# Side-chain requirements of a minibinder against a DUF3168 domain-containing protein

A site that mixes exposed hydrophobic groups with acidic and basic ones poses a double problem: a binder must cover the nonpolar surface while finding partners for the charges it shields from water. The target here, a DUF3168 domain-containing protein from Micrococcales, presented such a site across a helix and neighbouring strands. The minibinder, 91 residues long, met it with two helices and a proline-rich connecting loop. All structures and binding outcomes were computed, and none was checked by experiment.

Target sequence: MTMDDATLTRLLCRLLARVPTFEYDVTPPPSGVAVQYGALKAEPDRAVGVRVYSTTDERHLHWRRAQVRIRGAKGSKTDADKIAGIVFAALHGLSREGGISGIRRESMSPNGADTNGREERTDNYIITLDNQESSS

Starting binder sequence: DKAKKLAKAADKMMKANADFNKAYYKYAKDHYGPAALNPKPGPPPHGPPVPFAAPPGLSPVKPPDPKLLKDMEDKYRALQRAVDEYRRAAQ

Predicted starting complex, target first:
């Protein structure tokens, strides 16, 4: 049995929430970065949205891809890049974490600022899952 | 002492992150044109893993500049090392 996409997405959100300034699945405080399952919500300004979007299974090798959408503080040209660096430090190069064999950032793409001057970017991660023994 | 080591490693990591992002944006702007700095939303990458996939909806406007590519790759490796140091300091 391989981990399903929703379970993997929630695991990634919880791994990000280990960062002290990141909060997942709580009422946002006035400061910090909200970690959000799926799409970025309108608030707070500083946010990270996680969605697993690709599944590839080859014999005993299971890949997943997760899209990490990142939005920075209003009026800052660099805050999204800073948050992305923190995400990278939290995820890139992890191994043997709750069913993940390995995880690595595969791409990054600036998305420009929204109408409120909040820069966005998309960082994509490739994930190798642990081989799960199938009992029959 | 441990707290000072961790703070120093975090600063080094964030500097390496800033250096890498600058090098990537120079590389991407040259390779894909100015649109690489504000690409339109597009489908995420598919298929086998590749490093530094093209920005959504863009094709190269010219071959990668070897100096910009090398600088970006060197900065990426430095970032990876700085993250490893940060993790060890946080251990």
């Amino acid at each position: 049995m391989t981990m399903d996409d929703a379970t993997l997405t929630r695991l990634l959100c919880r791994l990000l929430a280990r960062v002290p300034t990141f909060e997942y699945d709580v009422t946002p405080p006035p400061s910090g970065v909200a970690v959000q399952y799926g799409a970025l919500k309108a608030e707070p300004d500083r946010a990270v949205g996680v969605r697993v979007y690709s599944t590839t299974d080859e014999r005993h090798l299971h890949w997943r891809r997760a899209q990490v959408r990142i939005r920075g503080a209003k009026g800052s040209k660099t805050d999204a890049d800073k948050i992305a660096g923190i995400v990278f430090a939290a995820l890139h190069g992890l191994s043997r974490e709750g069913g993940i064999s390995g995880i690595r950032r595969e791409s990054m793409s600036p998305n420009g600022a929204d109408t409120n001057g909040r820069e966005e970017r998309t960082d994509n991660y490739i994930i190798t899952l642990d081989n799960q023994e199938s009992s029959s | 002492d441990k707290a000072k080591k961790l703070a120093k490693a975090a600063d080094k990591m964030m500097k390496a992150n800033a250096d890498f992002n600058k090098a990537y944006y120079k590389y991407a702007k040259d390779h894909y044109g100015p649109a690489a700095l504000n690409p339109k939303p597009g489908p995420p990458p598919h298929g086998p893993p590749v490093p530094f996939a093209a920005p959504p909806g863009l094709s190269p406007v010219k071959p990668p500049d070897p100096k910009l590519l090398k600088d970006m790759e060197d900065k990426y490796r430095a970032l990876q090392r700085a993250v490893d140091e940060y993790r060890r300091a946080a251990q």

Each candidate was made from, and compared with, the best design up to that point, called the template. Edits always refer to the binder, and target residues are identified as such.

## 1. Ala10Phe

The Ala10Phe candidate was predicted to bind far worse than the starting template. Ala10, in the binder's first helix, had no persistent contact with the target, and with phenylalanine the complex could not be modelled reliably. Lost contacts therefore did not explain the result, although there may have been too little room for an aromatic ring.

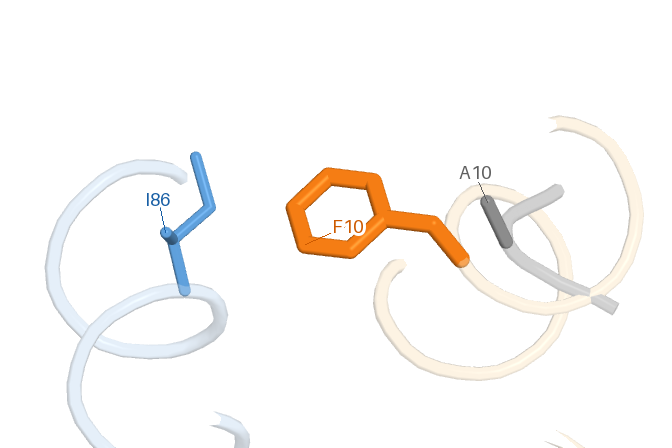
Ala10Phe is overlaid on the template's pose near target Ile86, with the old side chain in gray, the new one in orange and the target in blue. Each close-up shows one of several predicted models, with close polar atoms joined by dashes; a bond that most other predictions lack is treated as absent in the text.

## 2. Ala53Glu

Ala53Glu underperformed in silico by a wide margin and was discarded. In the binder's loop, Ala53 had only grazed target Glu106 and Ser107, and the glutamate variant found no dependable binding position. A longer, acidic side chain may have been crowded there, or repelled by target Glu106.

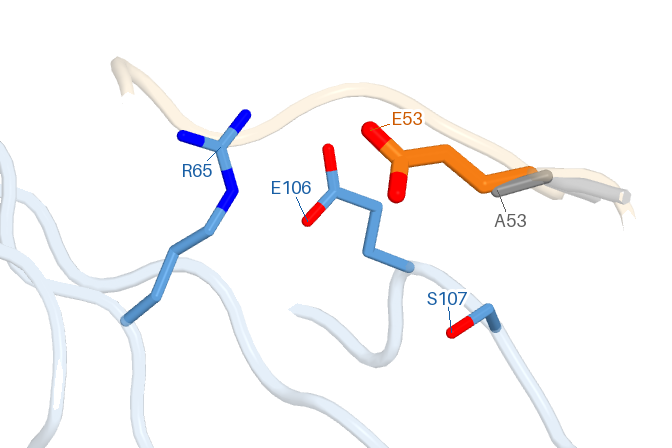
Ala53Glu is superimposed on the template's pose beside target Arg65, Glu106 and Ser107.

## 3. Pro49Val

Pro49Val was expected to hurt binding, so proline stayed. This loop residue had rested against target Trp63 and Ile126, whereas the placement of the valine variant was uncertain. Since valine is also nonpolar, the loss suggested that proline contributed through its ring shape or its restraint of the backbone.

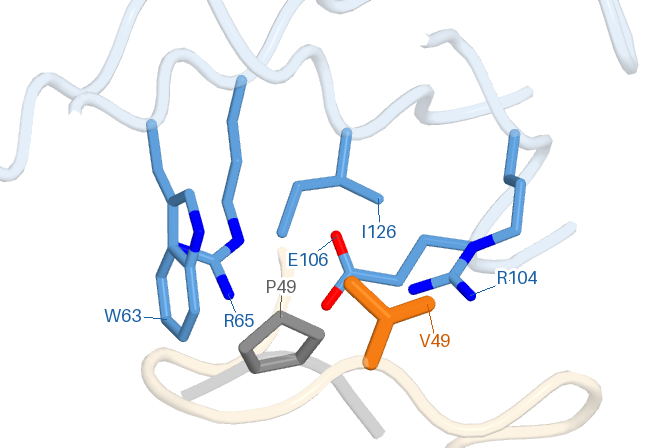
Pro49Val is shown with target Trp63, Arg65, Arg104, Glu106 and Ile126.

## 4. Phe52Met/Leu79Glu

With Phe52Met/Leu79Glu, predicted binding was much worse, and neither edit was kept. The binder's loop residue Phe52 had only brushed target Glu106, while Leu79, in its second helix, had leaned on target Phe88. No trustworthy complex emerged for the candidate. A carboxylate facing an aromatic ring was a plausible cause, but its effect could not be separated from that of the methionine.

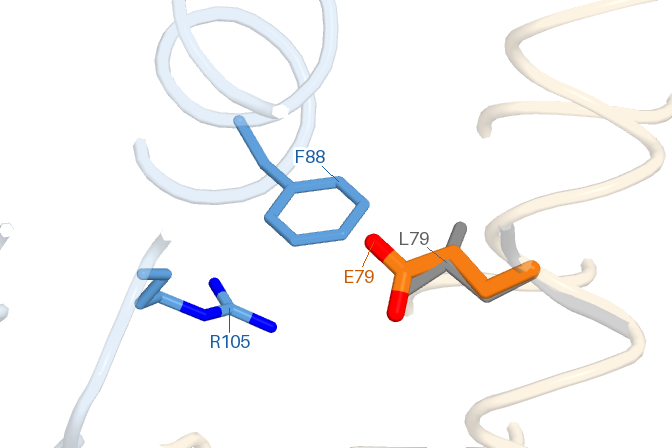
Leu79Glu is laid over the template's pose near target Phe88 and Arg105.

## 5. Tyr76Ile

Tyr76Ile was predicted to bind far worse, leaving the template unchanged. From the second helix, Tyr76 had lain against target Phe88, and its replacement left no well-defined bound arrangement. Isoleucine preserved hydrophobicity but probably lacked the reach and flat surface with which one aromatic ring meets another.

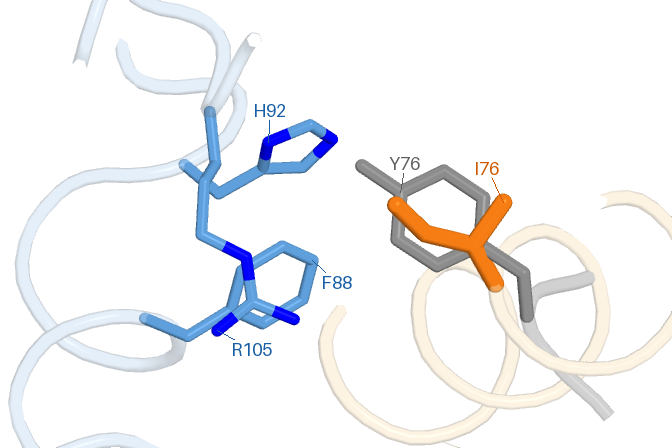
Tyr76Ile appears alongside target Phe88, His92 and Arg105.

## 6. Asn21Asp

A large computed loss followed Asn21Asp, which was rejected. In the first helix, Asn21 had sat against target Asp81 and formed a hydrogen bond to target Arg121. The aspartate variant could not be placed with confidence. Although a negative charge might have suited the arginine, repulsion from the target's aspartate likely outweighed that benefit. A neutral amide can sit beside both.

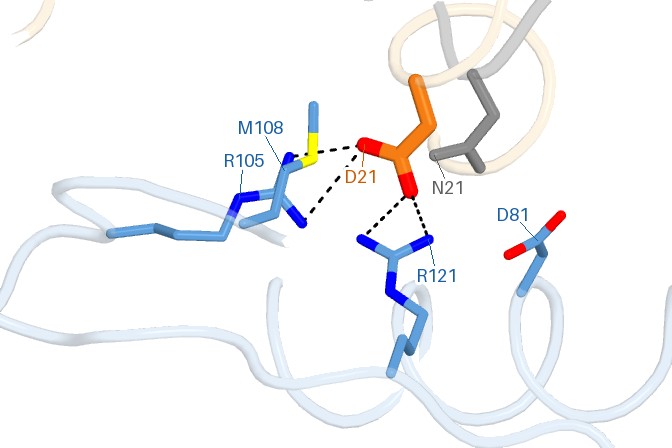
Asn21Asp is shown among target Asp81, Arg105, Met108 and Arg121.

## 7. Gln80Met

Gln80Met performed about the same as the template in silico and was not adopted. Gln80, in the second helix, had made a hydrogen bond to target His92, whereas methionine lay against target Phe88 and His92. Elsewhere, binder Asn17 lost its contact with target Gly85. The added nonpolar contact may have roughly balanced these losses.

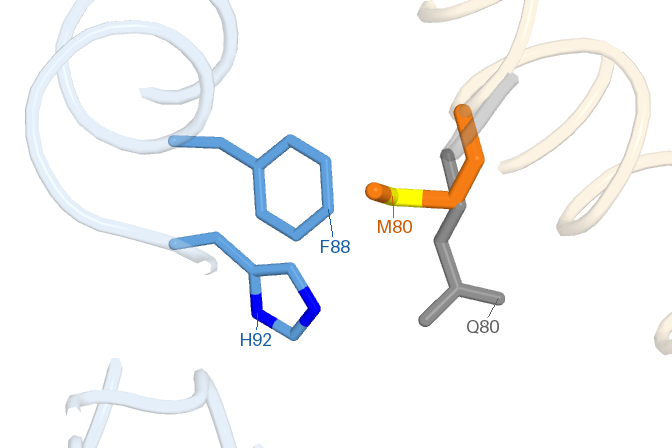
Gln80Met is shown next to target Phe88 and His92.

## 8. Leu79Val

Leu79Val was expected to hurt binding severely, and leucine was retained. The template's second helix had used Leu79 to contact target Phe88, but valine gave no credible model of the complex. Valine is shorter and branches closer to the backbone, so it may have fallen short of the ring while also supporting the helix less well.

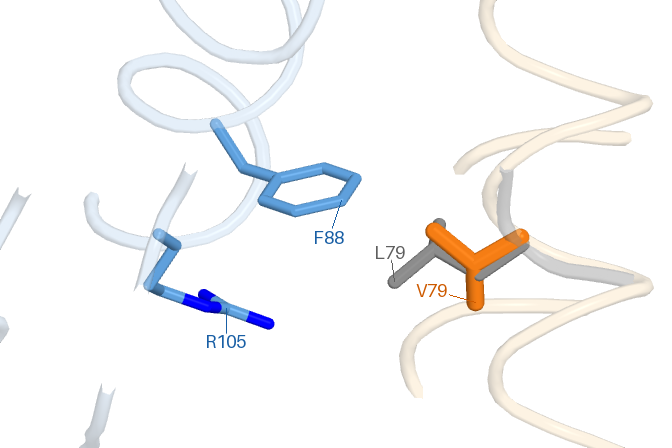
Leu79Val is overlaid on the template's pose with target Phe88 and Arg105.

## 9. His46Ser/Phe52Asn

His46Ser/Phe52Asn outperformed the template in silico, and both edits were carried forward. In the binder's loop, His46 had lightly touched target Arg65, and serine made similarly faint contact with target Ser54 and Arg65. Position 52 skimmed target Glu106 both before and after. These marginal contacts did not account for the gain. Smaller polar residues may have suited the loop better, but neither edit could be credited alone.

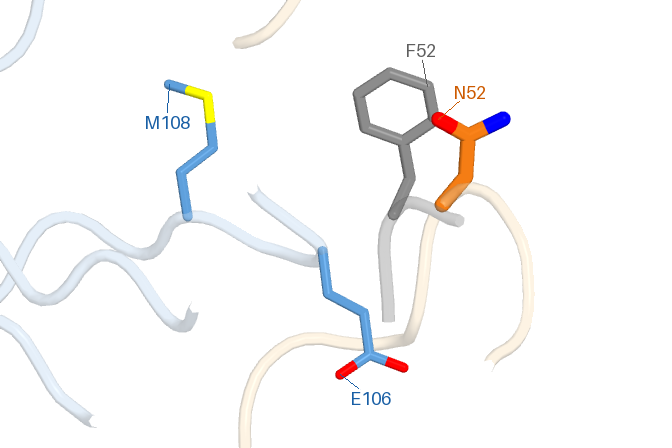
Phe52Asn appears with target Glu106 and Met108.

## 10. Pro51Glu

The Pro51Glu candidate was predicted to bind better and became the template. Pro51 in the loop had lacked a stable partner, whereas glutamate lay along target Arg104 and formed a salt bridge with it. This pairing of opposite charges was the likeliest source of the gain.

Other binder contacts changed too, suggesting that the loop had resettled. Leu37 met target Pro110, Pro39 met target Ser109, and the backbone of Pro45 accepted a hydrogen bond from target Arg65. In the second helix, Gln80 lost its hydrogen bond to target His92.

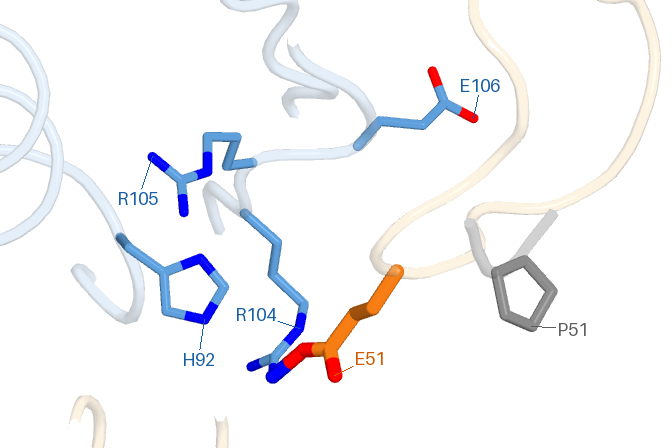
Pro51Glu is shown with target His92, Arg104, Arg105 and Glu106.

## 11. Met13Leu/Ala53Lys

Met13Leu/Ala53Lys strongly underperformed in silico and was set aside. In the first helix, Met13 had contacted target Ala89, and leucine added target Gly85 and Ile86. In the loop, Ala53 by now rested on target Glu106 and shared a backbone hydrogen bond with it. Lysine preserved these interactions and added a salt bridge to the same glutamate, but brought its positive charge close to target Arg65.

Elsewhere in the binder, Glu51 gained contact with target His92 and Tyr86 with target Ala89. However, Asn21 and Tyr25 no longer lay against target Asp81, and Tyr25 lost its hydrogen bond to that residue. Those losses and the charge repulsion may have outweighed the new contacts, though the responsibility of each edit remained unresolved.

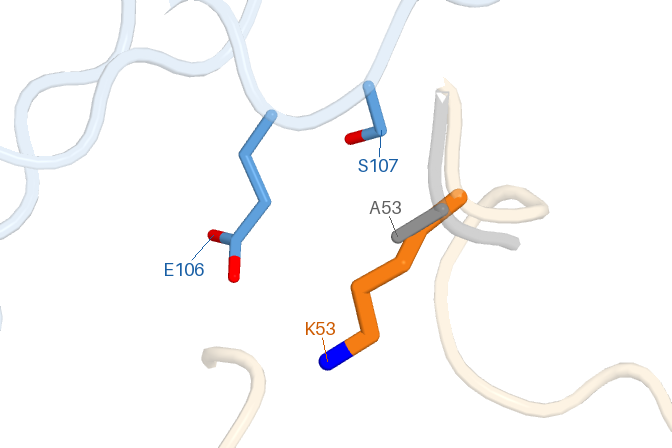
Ala53Lys is shown beside target Glu106 and Ser107.

## 12. Phe20Asn/Tyr25His

Phe20Asn/Tyr25His was predicted to bind much worse, so the template stood. In the first helix, Phe20 had covered target Met108, while Tyr25 had touched target Asp81 and Pro110 and formed hydrogen bonds to target Asp81 and Arg121. The candidate's binding mode was unresolved. Asparagine offers little nonpolar surface and histidine cannot reach as far as a tyrosine hydroxyl, so either edit could have caused the loss.

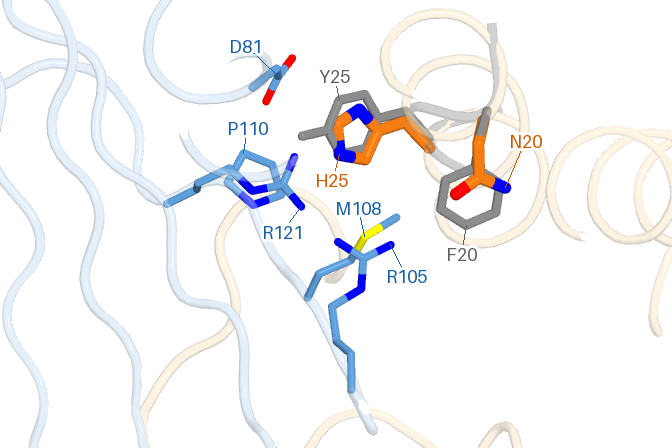
Phe20Asn/Tyr25His is superimposed on the template's pose near target Asp81, Met108, Pro110 and Arg121.

## 13. Leu79Asp

Leu79Asp fell far below the template in silico and was dropped. Where leucine in the second helix had met target Phe88, aspartate yielded no reliable bound structure. Together with the valine result, this suggested that the position needed a nonpolar side chain of leucine's length and shape, and one comfortable in a helix.

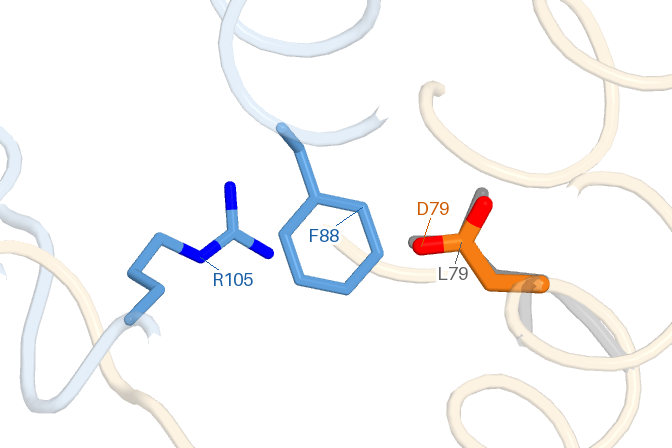
Leu79Asp is placed on the template's pose beside target Phe88 and Arg105.

## 14. Val50Leu/Arg87Lys

The pair Val50Leu/Arg87Lys was expected to hurt greatly and was not retained. Val50 in the loop had contacted target Glu106, and Arg87 in the second helix had donated hydrogen bonds to the backbone of target Ala89 and His92. Modelling did not settle on a position for the candidate. Lysine keeps the charge but lacks the broad guanidinium group that can span backbone carbonyls. That difference may have mattered, as may the added bulk in the loop.

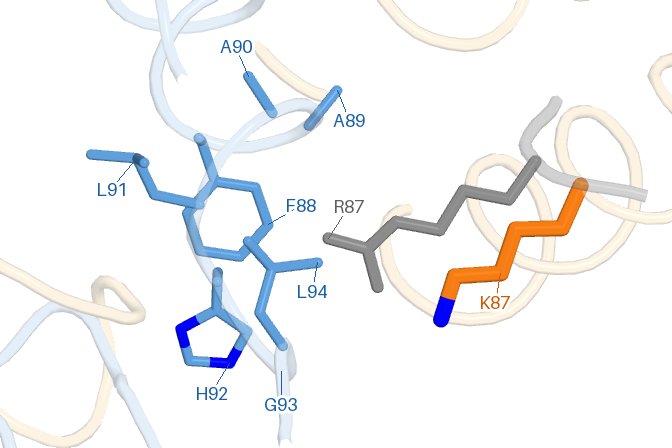
Arg87Lys is overlaid on the template's pose along target residues Phe88 to Leu94.

## 15. Pro45Gln

Pro45Gln was predicted to bind worse, and the template kept its proline. Both residues lay against target Arg65, but the glutamine variant lost the backbone hydrogen bond from this loop position to that arginine. A new hydrogen bond between the backbone of binder Val50 and target Glu106 did not compensate. The rigid proline had probably held its carbonyl in a useful orientation.

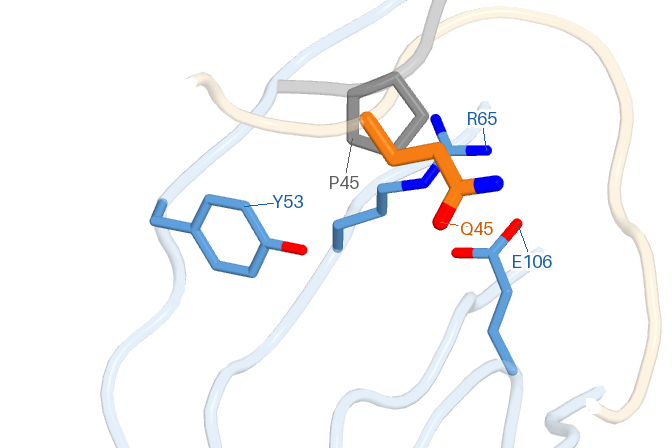
Pro45Gln appears with target Tyr53, Arg65 and Glu106.

## 16. Tyr25Arg

Tyr25Arg underperformed heavily in silico and was rejected. Tyrosine in the first helix had bridged target Asp81 and Arg121 through hydrogen bonds while lying against target Pro110. With arginine, no convincing complex was obtained. As with histidine earlier, the substitute probably could not reproduce this combination of ring and hydroxyl, and its charge may also have been repelled by target Arg121.

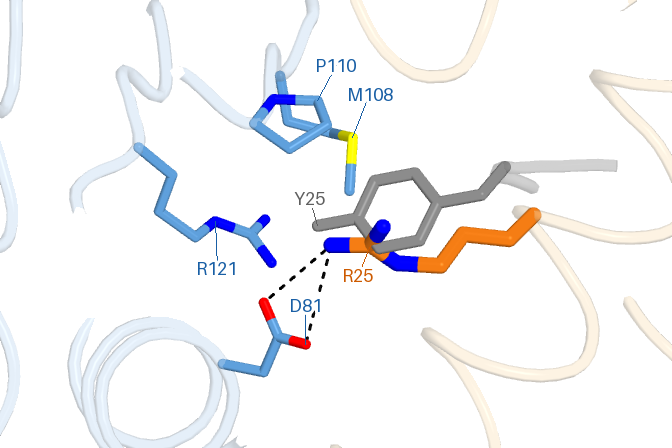
Tyr25Arg is shown among target Asp81, Met108, Pro110 and Arg121.

## 17. Leu79Phe/Arg87Ile

Predicted binding was far worse for Leu79Phe/Arg87Ile, and neither edit went forward. In the second helix, Leu79 had adjoined target Phe88, and Arg87 had bonded to the backbone of target Ala89 and His92. The candidate's own contacts were too uncertain to assign. An isoleucine side chain cannot donate hydrogen bonds, and phenylalanine may have been too bulky, but neither explanation was tested in isolation.

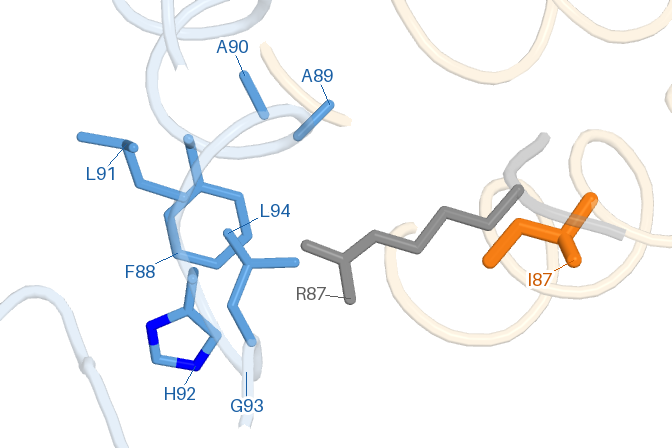
Arg87Ile is laid over the template's pose beside target residues Phe88 to Leu94.

## 18. Gln80Glu

Gln80Glu was expected to help binding and was incorporated into the template. Gln80 in the second helix had by then only glancing contact with target Phe88 and His92, and glutamate restored a hydrogen bond to the histidine. The backbone of binder Val50 also gained a hydrogen bond to target Glu106, while binder Glu51 lost its packing against target Arg104 but kept the salt bridge. The neutral result with methionine had suggested a tolerant position, where a carboxylate may have gained an edge as a stronger hydrogen-bond acceptor than the amide.

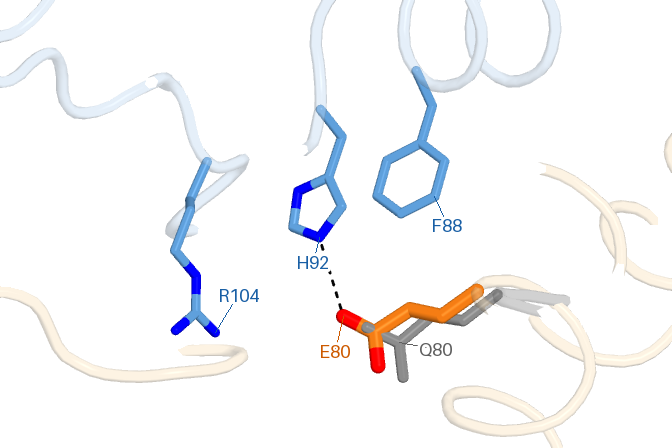
Gln80Glu is shown with target Phe88, His92 and Arg104.

## The resulting design and the preferences of the site

The best design overall was candidate 18, which carried His46Ser/Pro51Glu/Phe52Asn/Gln80Glu. It was predicted to bind far better than the starting design, and its interface was modelled with confidence.

Final binder sequence: DKAKKLAKAADKMMKANADFNKAYYKYAKDHYGPAALNPKPGPPPSGPPVENAAPPGLSPVKPPDPKLLKDMEDKYRALERAVDEYRRAAQ

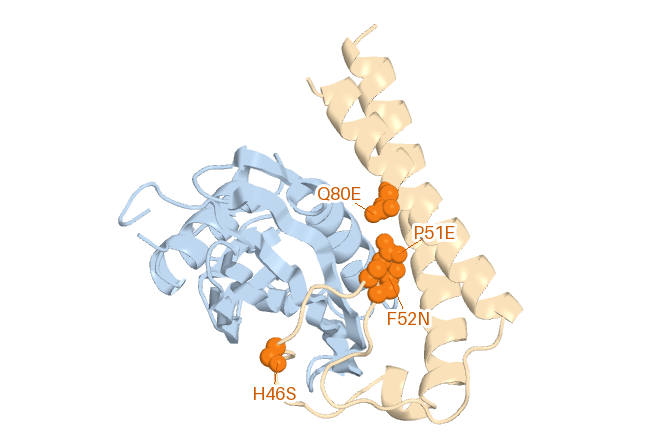
The whole final complex is shown with the target in pale blue, the binder in pale orange and the side chains that differ from the start as orange spheres.

In the binder's first helix, the predictions favored a neutral amide at position 21 and tyrosine at 25, facing target Asp81 and Arg121. Met13, Met14, Phe20 and Tyr24 supplied the surrounding nonpolar contact, although none was edited alone. In the second helix, they favored aromatic Tyr76 and leucine at 79 against target Phe88, with glutamate at 80 for target His92. Binder Arg87 engaged the target backbone, but was replaced only in paired edits.

In the loop, the predictions favored proline at 45 for target Arg65, proline at 49 for target Trp63 and Ile126, and an acidic side chain at 51 for target Arg104. Small polar residues at 46 and 52 were preferred as a pair, and alanine remained the best option tried at 53, where the backbone bonded to target Glu106.

The models argued against bulk at position 10, shorter side chains at 76 and 79, and new charges near like charges on the target, even where an opposite charge was also within reach. Added charge was expected to help at 51 and 80, where it gave a loosely engaged position a specific partner and left the nonpolar contacts of the helices in place.